The target is an inclusion body protein from Arcicella, or possibly one domain of it. Its binding site is a broad surface of β-strands and loops, where aromatic side chains lie among polar and charged ones.

Target sequence: MNSVVNITIIVFTEQLIRDFLNPSKDPLNPTKIPNSYSYLVKSGQKNEAIKGFSGKNINILKSKNTSVEVNFFTYSETSNYDNPVILYQINQLKANAISSKSLKLKFFSDVKTIVPESFNPLTCQYVKKDFWYCSDFLVGHETKEYALNIALYDGNELNILGYFQFNQTLSVS

The starting design is a 76-residue minibinder: MVFYLYTEGDIHIMFKADDDEDLSPETIEELDRIGKEIAEQLKKLPAESAISRGVPIEVLGRKFRVHVNVPPDPHQ

All structures are modelled, and whether a mutation strengthens, weakens or maintains binding is computed rather than measured. Each trial mutates the parent, the best binder so far, and its mutations are carried forward only if it outperforms that parent.

## Trial 1: positions 47 and 48

Q: What do Ala47Leu and Glu48Met do in a binder loop?

A: The pair is predicted to be neutral. Leu47 rests against target Ile114, as alanine does. Met48 lies against target Lys112, giving up glutamate's hydrogen bonds to that residue and its contact with target Val111. Nonpolar contact may offset the lost bonds.

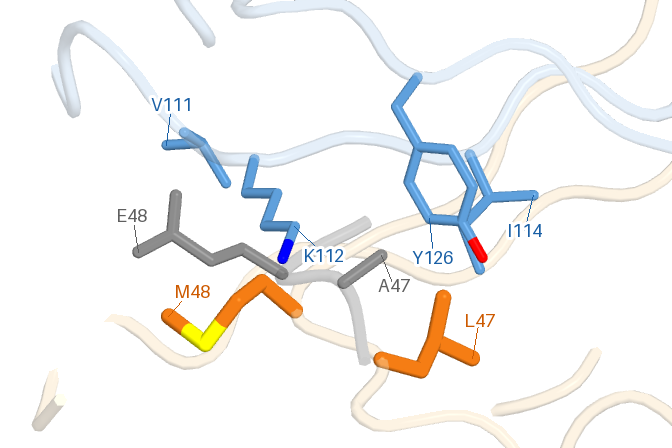
Ala47Leu and Glu48Met near target Val111, Lys112 and Ile114, with old side chains gray, new ones orange and target residues blue. In every panel, a dashed line is a polar contact in that particular model; the text counts only contacts that most of the models share.

## Trial 2: position 16

Q: How does Lys16Ala fare in the binder's second strand?

A: It matches the parent in silico. The salt bridge to target Glu14 disappears, while binder Ser52 and His67 gain hydrogen bonds to target Tyr75. The bridge appears dispensable.

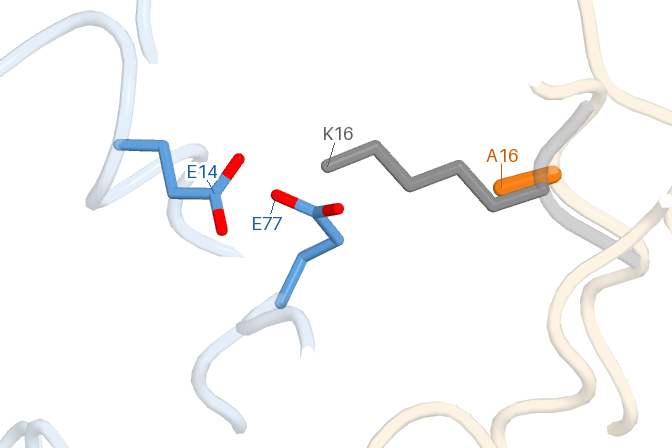
Lys16Ala beside target Glu14 and Glu77.

## Trial 3: positions 42 and 48

Q: What follows from Leu42Asn in the helix and Glu48Asp in the loop after it?

A: The modelled interface deteriorates sharply. Leu42 only grazes target Pro116, whereas Asn42 reaches target Ile114 and Tyr126. The shorter Asp48 loses glutamate's hold on target Val111 and Lys112, and binder Ile38 leaves target Phe119. A polar replacement for leucine may unsettle the helix, but neither mutation is tested alone.

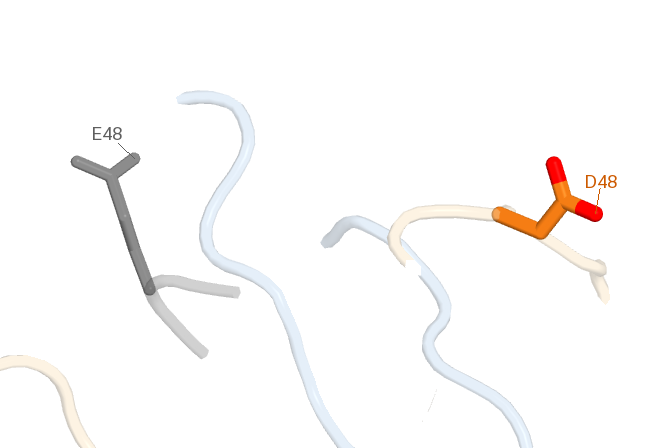
Glu48Asp, with the old binder superimposed on the new pose.

## Trial 4: position 1

Q: Does Met1Arg matter at the binder's N-terminus?

A: The modelled interface holds steady. Arginine loses methionine's contact with target Phe53, but still meets target Phe12 and keeps the backbone hydrogen bond to target Gly52. Its long aliphatic stem probably stands in for methionine.

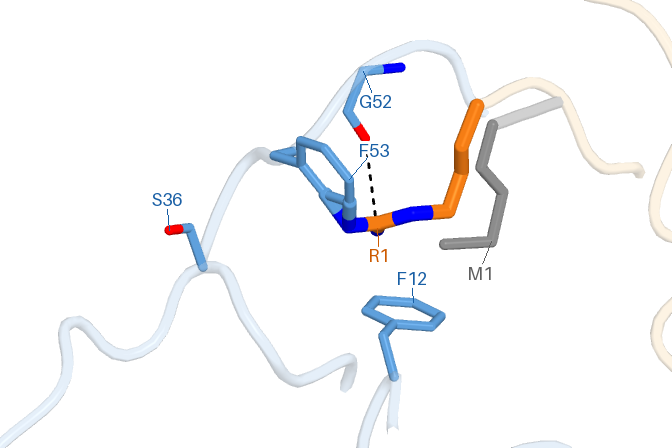
Met1Arg near target Phe12, Gly52 and Phe53.

## Trial 5: positions 69 and 72

Q: What about Asn69Asp in the fourth strand, with Pro72Trp in the binder's tail?

A: The variant underperforms badly in silico. In the parent, Asn69 meets target Tyr75 and Ser79, and Pro72 nestles among target Phe73, Phe108 and Phe131. The mutant cannot be placed reliably on the target, so its contacts offer no explanation.

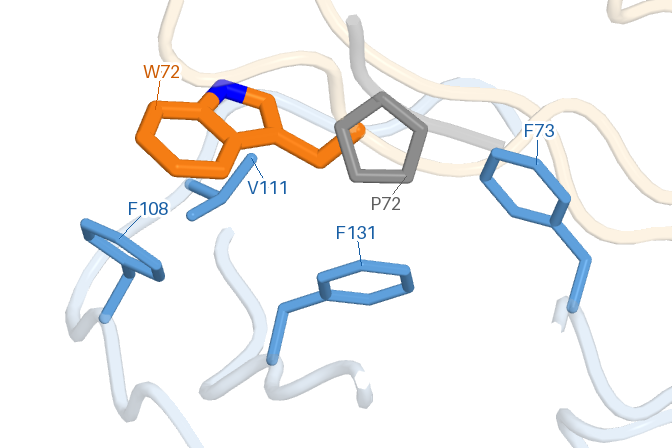
Pro72Trp with target Phe73, Phe108, Val111 and Phe131.

## Trial 6: position 53

Q: What is the effect of the loop mutation Arg53Val?

A: It is predicted to be deleterious. Both side chains touch target Tyr81, but binder Met1 and Phe3 lose their backbone hydrogen bonds to target Gly52 and Ile50. The β-branched valine may reshape the loop and shift the binder, though the local contacts do not show this.

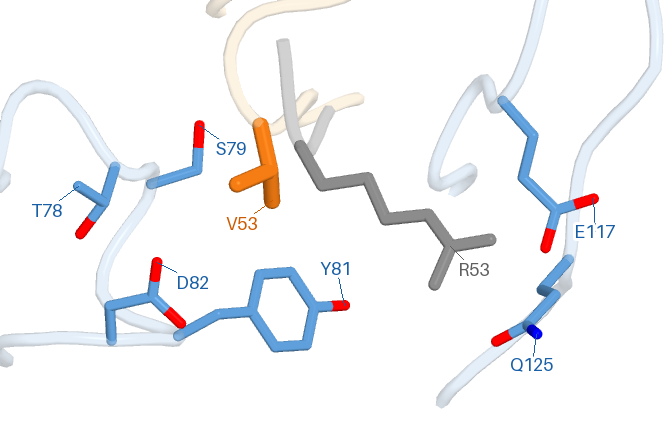
Arg53Val near target Tyr81, Asp82 and Glu117.

## Trial 7: position 51

Q: How does the same loop respond to Ile51Met?

A: Predicted binding is essentially unchanged. Methionine keeps isoleucine's contact with target Thr113 and backbone bond to target Ile114, and also reaches target Ser79, Tyr81 and Lys129. The cost of ordering a flexible side chain may cancel the added contact.

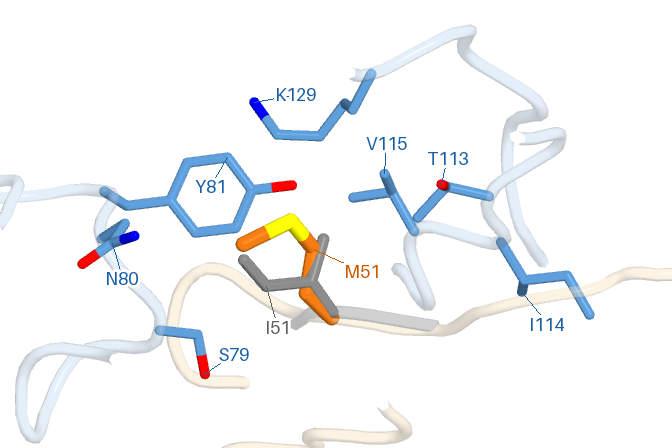
Ile51Met among target Ser79, Tyr81, Thr113 and Lys129.

## Trial 8: positions 12 and 50

Q: What happens with His12Tyr in the second strand and Ala50Pro in the loop?

A: The modelled interface deteriorates. Tyr12 stays against target Thr8 and Val41 but lacks histidine's hydrogen bond to Thr8. Pro50 loses alanine's faint contact with target Thr113 and Ile114, and binder Ser49 loses its backbone bond to target Lys112. Proline may distort the loop, although either mutation could be responsible.

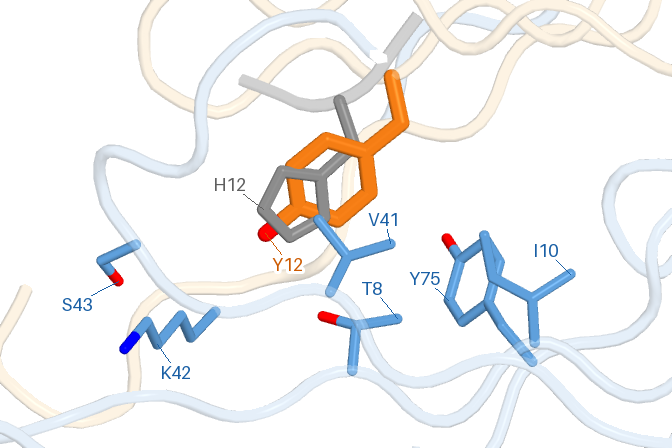
His12Tyr near target Thr8, Ile10 and Val41.

## Trial 9: positions 46 and 72

Q: What comes of replacing two loop prolines through Pro46Leu and Pro72Gln?

A: This pair underperforms the parent in silico. Pro46 brushes target Tyr126, while Leu46 finds no lasting partner. Gln72 trades proline's contacts with target Phe73, Phe108 and Phe131 for a backbone hydrogen bond to target Tyr75. A polar amide plausibly suits that aromatic patch poorly, but its effect is not isolated.

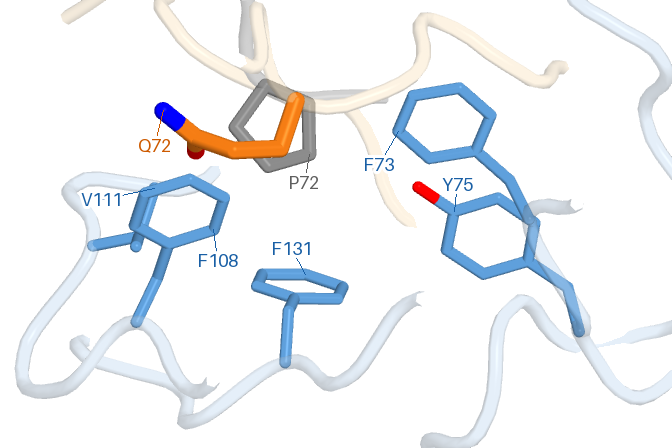
Pro72Gln beside target Phe73, Tyr75, Phe108 and Phe131.

## Trial 10: position 73

Q: How does Asp73Pro affect the tail?

A: It is predicted to be neutral. Either residue only skims target Phe108, which may explain the tolerance, even though binder His75 loses its hydrogen bond to target Glu69.

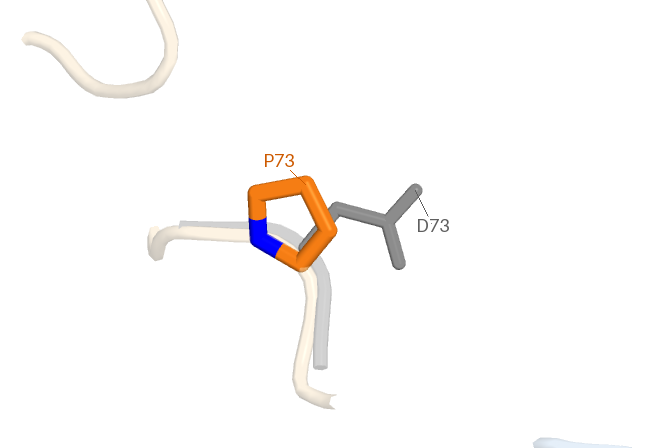
A close-up of Asp73Pro.

## Trial 11: positions 45 and 46

Q: What do Leu45Tyr and Pro46Asp do just after the helix?

A: The modelled interface improves, and this variant becomes the parent. Tyr45 retains leucine's contacts with target Ile114 and Leu122 and extends to target Cys124 and Tyr126. Where proline hardly meets the target, Asp46 forms a salt bridge and a backbone hydrogen bond with target Lys112. Both the broader ring and the complementary charge could contribute.

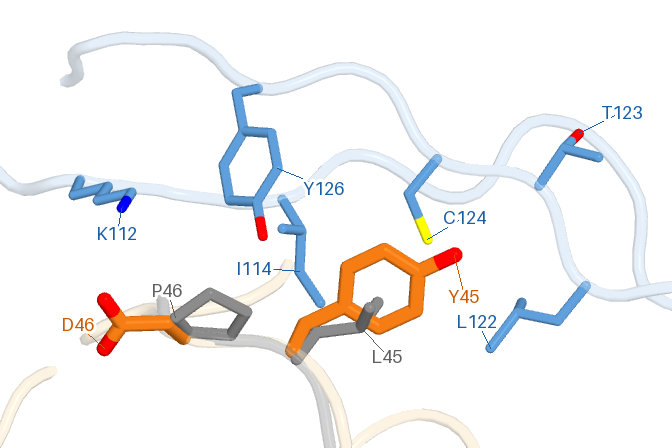
Leu45Tyr and Pro46Asp with target Lys112, Ile114, Leu122, Cys124 and Tyr126.

## Trial 12: position 72

Q: How does Pro72Ala compare with the new parent?

A: It underperforms in silico. Alanine keeps target Phe108 and Phe131 and gains target Val111, but loses target Phe73. Contacts at the binder's N-terminus also fall away. Proline's ring probably both fits the aromatic patch and holds the tail in shape.

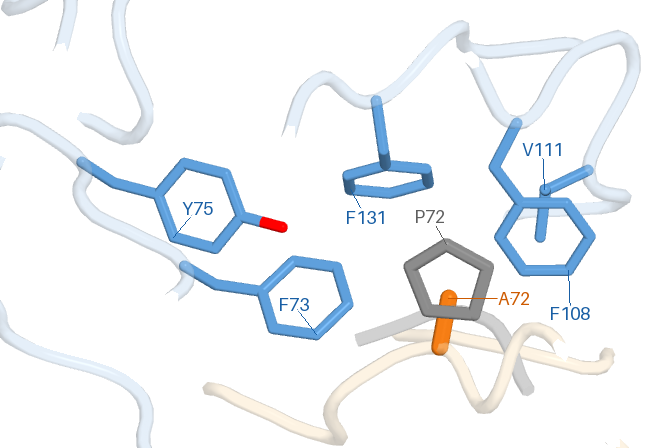
Pro72Ala among target Phe73, Phe108, Val111 and Phe131.

## Trial 13: position 71

Q: What does the neighboring mutation Pro71Lys do?

A: It is predicted to be deleterious. Lysine preserves the contact with target Phe73 and adds target Asn6, yet binder Phe3 loses its backbone bond to target Ile50. A more flexible tail may change how the whole binder sits.

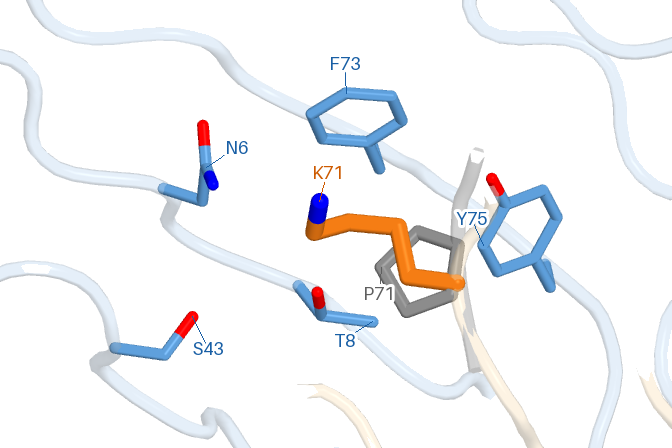
Pro71Lys near target Asn6, Phe73 and Tyr75.

## Trial 14: position 49

Q: What is the outcome of Ser49Lys in the loop after the helix?

A: The modelled interface deteriorates. Lysine keeps serine's backbone bonds to target Lys112 and Ile114 and its contacts with target Thr113 and Phe131. It also reaches target Tyr75, which binder Ile51 no longer touches. The long, charged side chain may crowd a space better suited to serine.

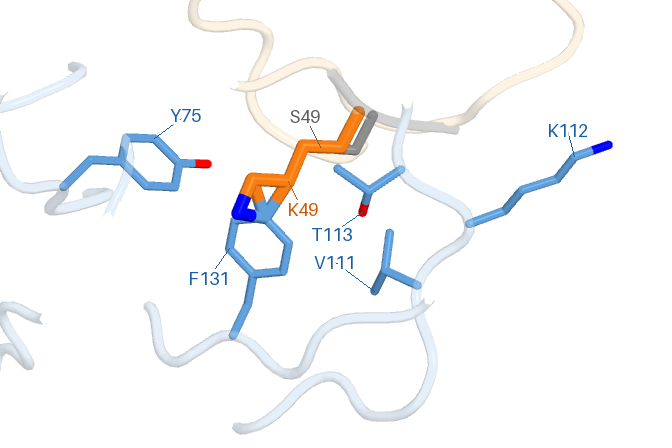
Ser49Lys beside target Tyr75, Lys112, Thr113 and Phe131.

## Trial 15: position 32

Q: Does Asp32Ser in the helix make a difference?

A: In silico it is level with the parent. Serine gives up aspartate's hydrogen bond to target Asn47, while binder Leu5 and Met14 gain contact with target Tyr39. The lost bond seems to contribute little, or to be compensated.

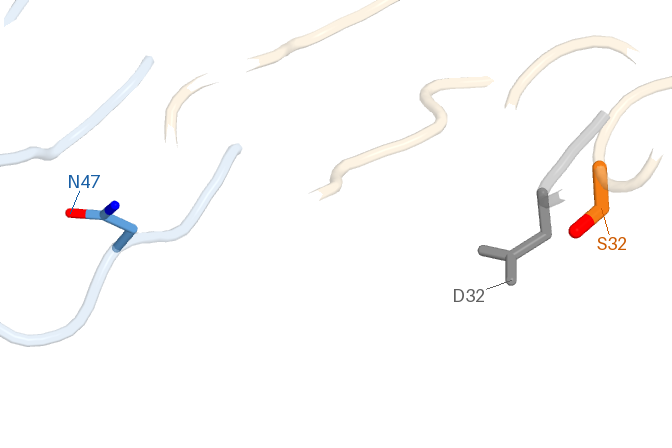
Asp32Ser with target Asn47.

## Trial 16: positions 38 and 72

Q: How do Ile38Met in the helix and Pro72Phe in the tail fare?

A: Together they are predicted to be deleterious. Met38 lies against target Phe119, as isoleucine does. Phe72 touches target Phe108, Val111 and Phe131 but loses target Phe73, just as alanine does. This suggests that hydrophobic bulk cannot replace proline's shape, although Met38 may share the blame.

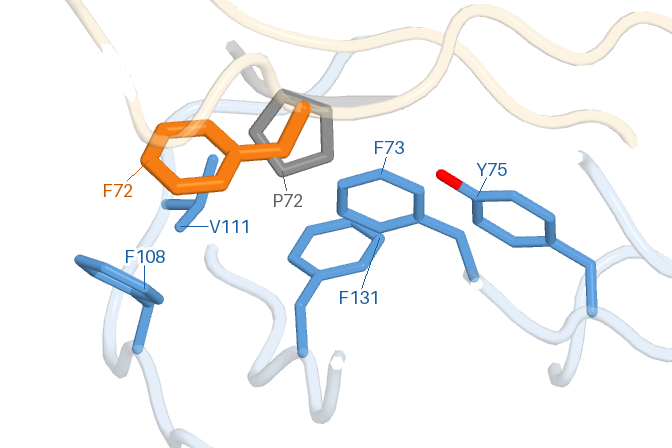
Pro72Phe among target Phe73, Phe108, Val111 and Phe131.

## Trial 17: positions 53 and 74

Q: What results from the loop mutations Arg53Gln and Pro74Trp?

A: The pair performs on a par with the parent in silico. Gln53 exchanges contact with target Tyr81 for a hydrogen bond to the backbone of target Ser76. Trp74 loses proline's contacts with target Asn71, Phe73 and Tyr133. Unless the effects cancel, neither arginine's charge nor this proline seems essential.

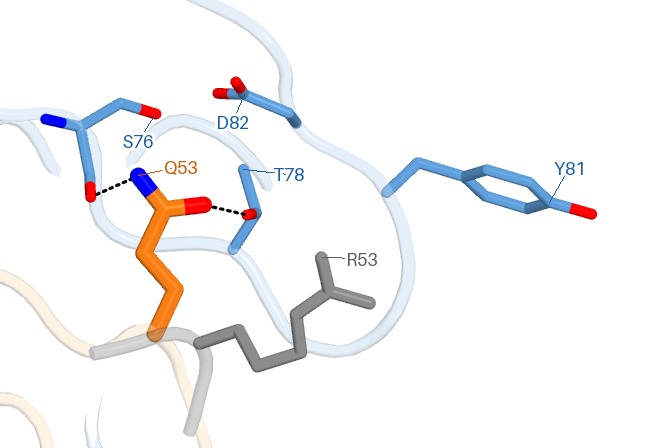
Arg53Gln near target Ser76, Tyr81 and Asp82.

## Trial 18: position 69

Q: What does Asn69Phe do in the fourth strand?

A: It is predicted to be beneficial and is carried forward. In the parent, Asn69 touches only target Tyr75, whereas phenylalanine spans target Ile10, Tyr75, Glu77 and Ser79. Binder Pro71 also gains contact with target Tyr75. The ring probably covers a partly nonpolar surface that the small amide leaves open.

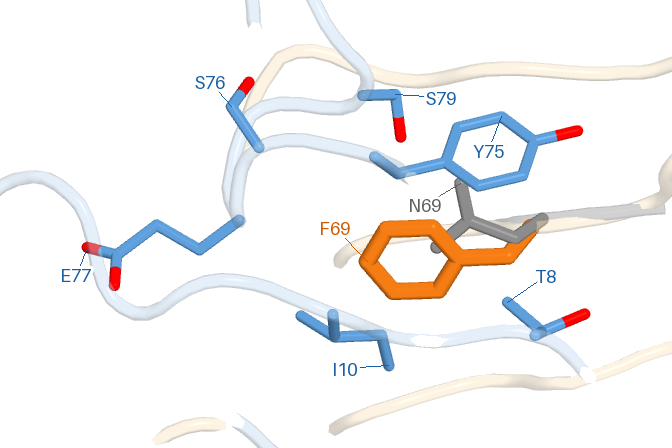
Asn69Phe with target Ile10, Tyr75, Glu77 and Ser79.

## The resulting design

The best design carries Leu45Tyr, Pro46Asp and Asn69Phe, and it outperforms the starting design in silico by a wide margin.

Final sequence: MVFYLYTEGDIHIMFKADDDEDLSPETIEELDRIGKEIAEQLKKYDAESAISRGVPIEVLGRKFRVHVFVPPDPHQ

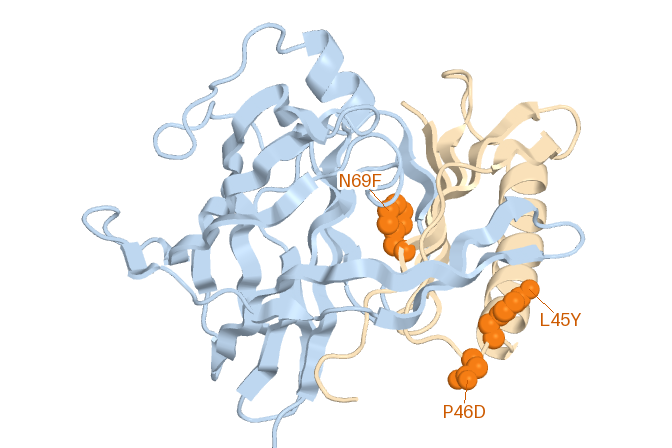
The final complex, with the target pale blue, the binder pale orange and the side chains changed by Leu45Tyr, Pro46Asp and Asn69Phe as orange spheres.

## What this target wants from a binder

The modelled interface rests on backbone pairing. The binder's first strand runs along target Glu48 to Gly52, and its loop at positions 48 to 51 follows target Lys112 to Ile114. Nonpolar contacts add to this, with binder Phe3 against target Phe12 and Tyr39, and binder Ile38, Val55, Val66 and Val68 around target Phe119.

The predictions favor an aromatic ring at binder position 69, facing target Ile10 and Tyr75. They also favor tyrosine at 45 together with aspartate at 46, covering the patch around target Leu122 and Tyr126 and pairing with target Lys112. They favor keeping the binder's prolines at 71 and 72 against target Phe73, a small serine at 49 and, apparently, a long polar side chain at 53.

Binder positions 1, 16, 32, 51 and 73 tolerate the replacements tried, and extra contact alone does not ensure a predicted gain. The predictions disfavor lysine at 49 or 71, valine at 53 and every tested variant lacking Pro72. They also argue against Leu42Asn with Glu48Asp and His12Tyr with Ala50Pro, although these are judged only as pairs.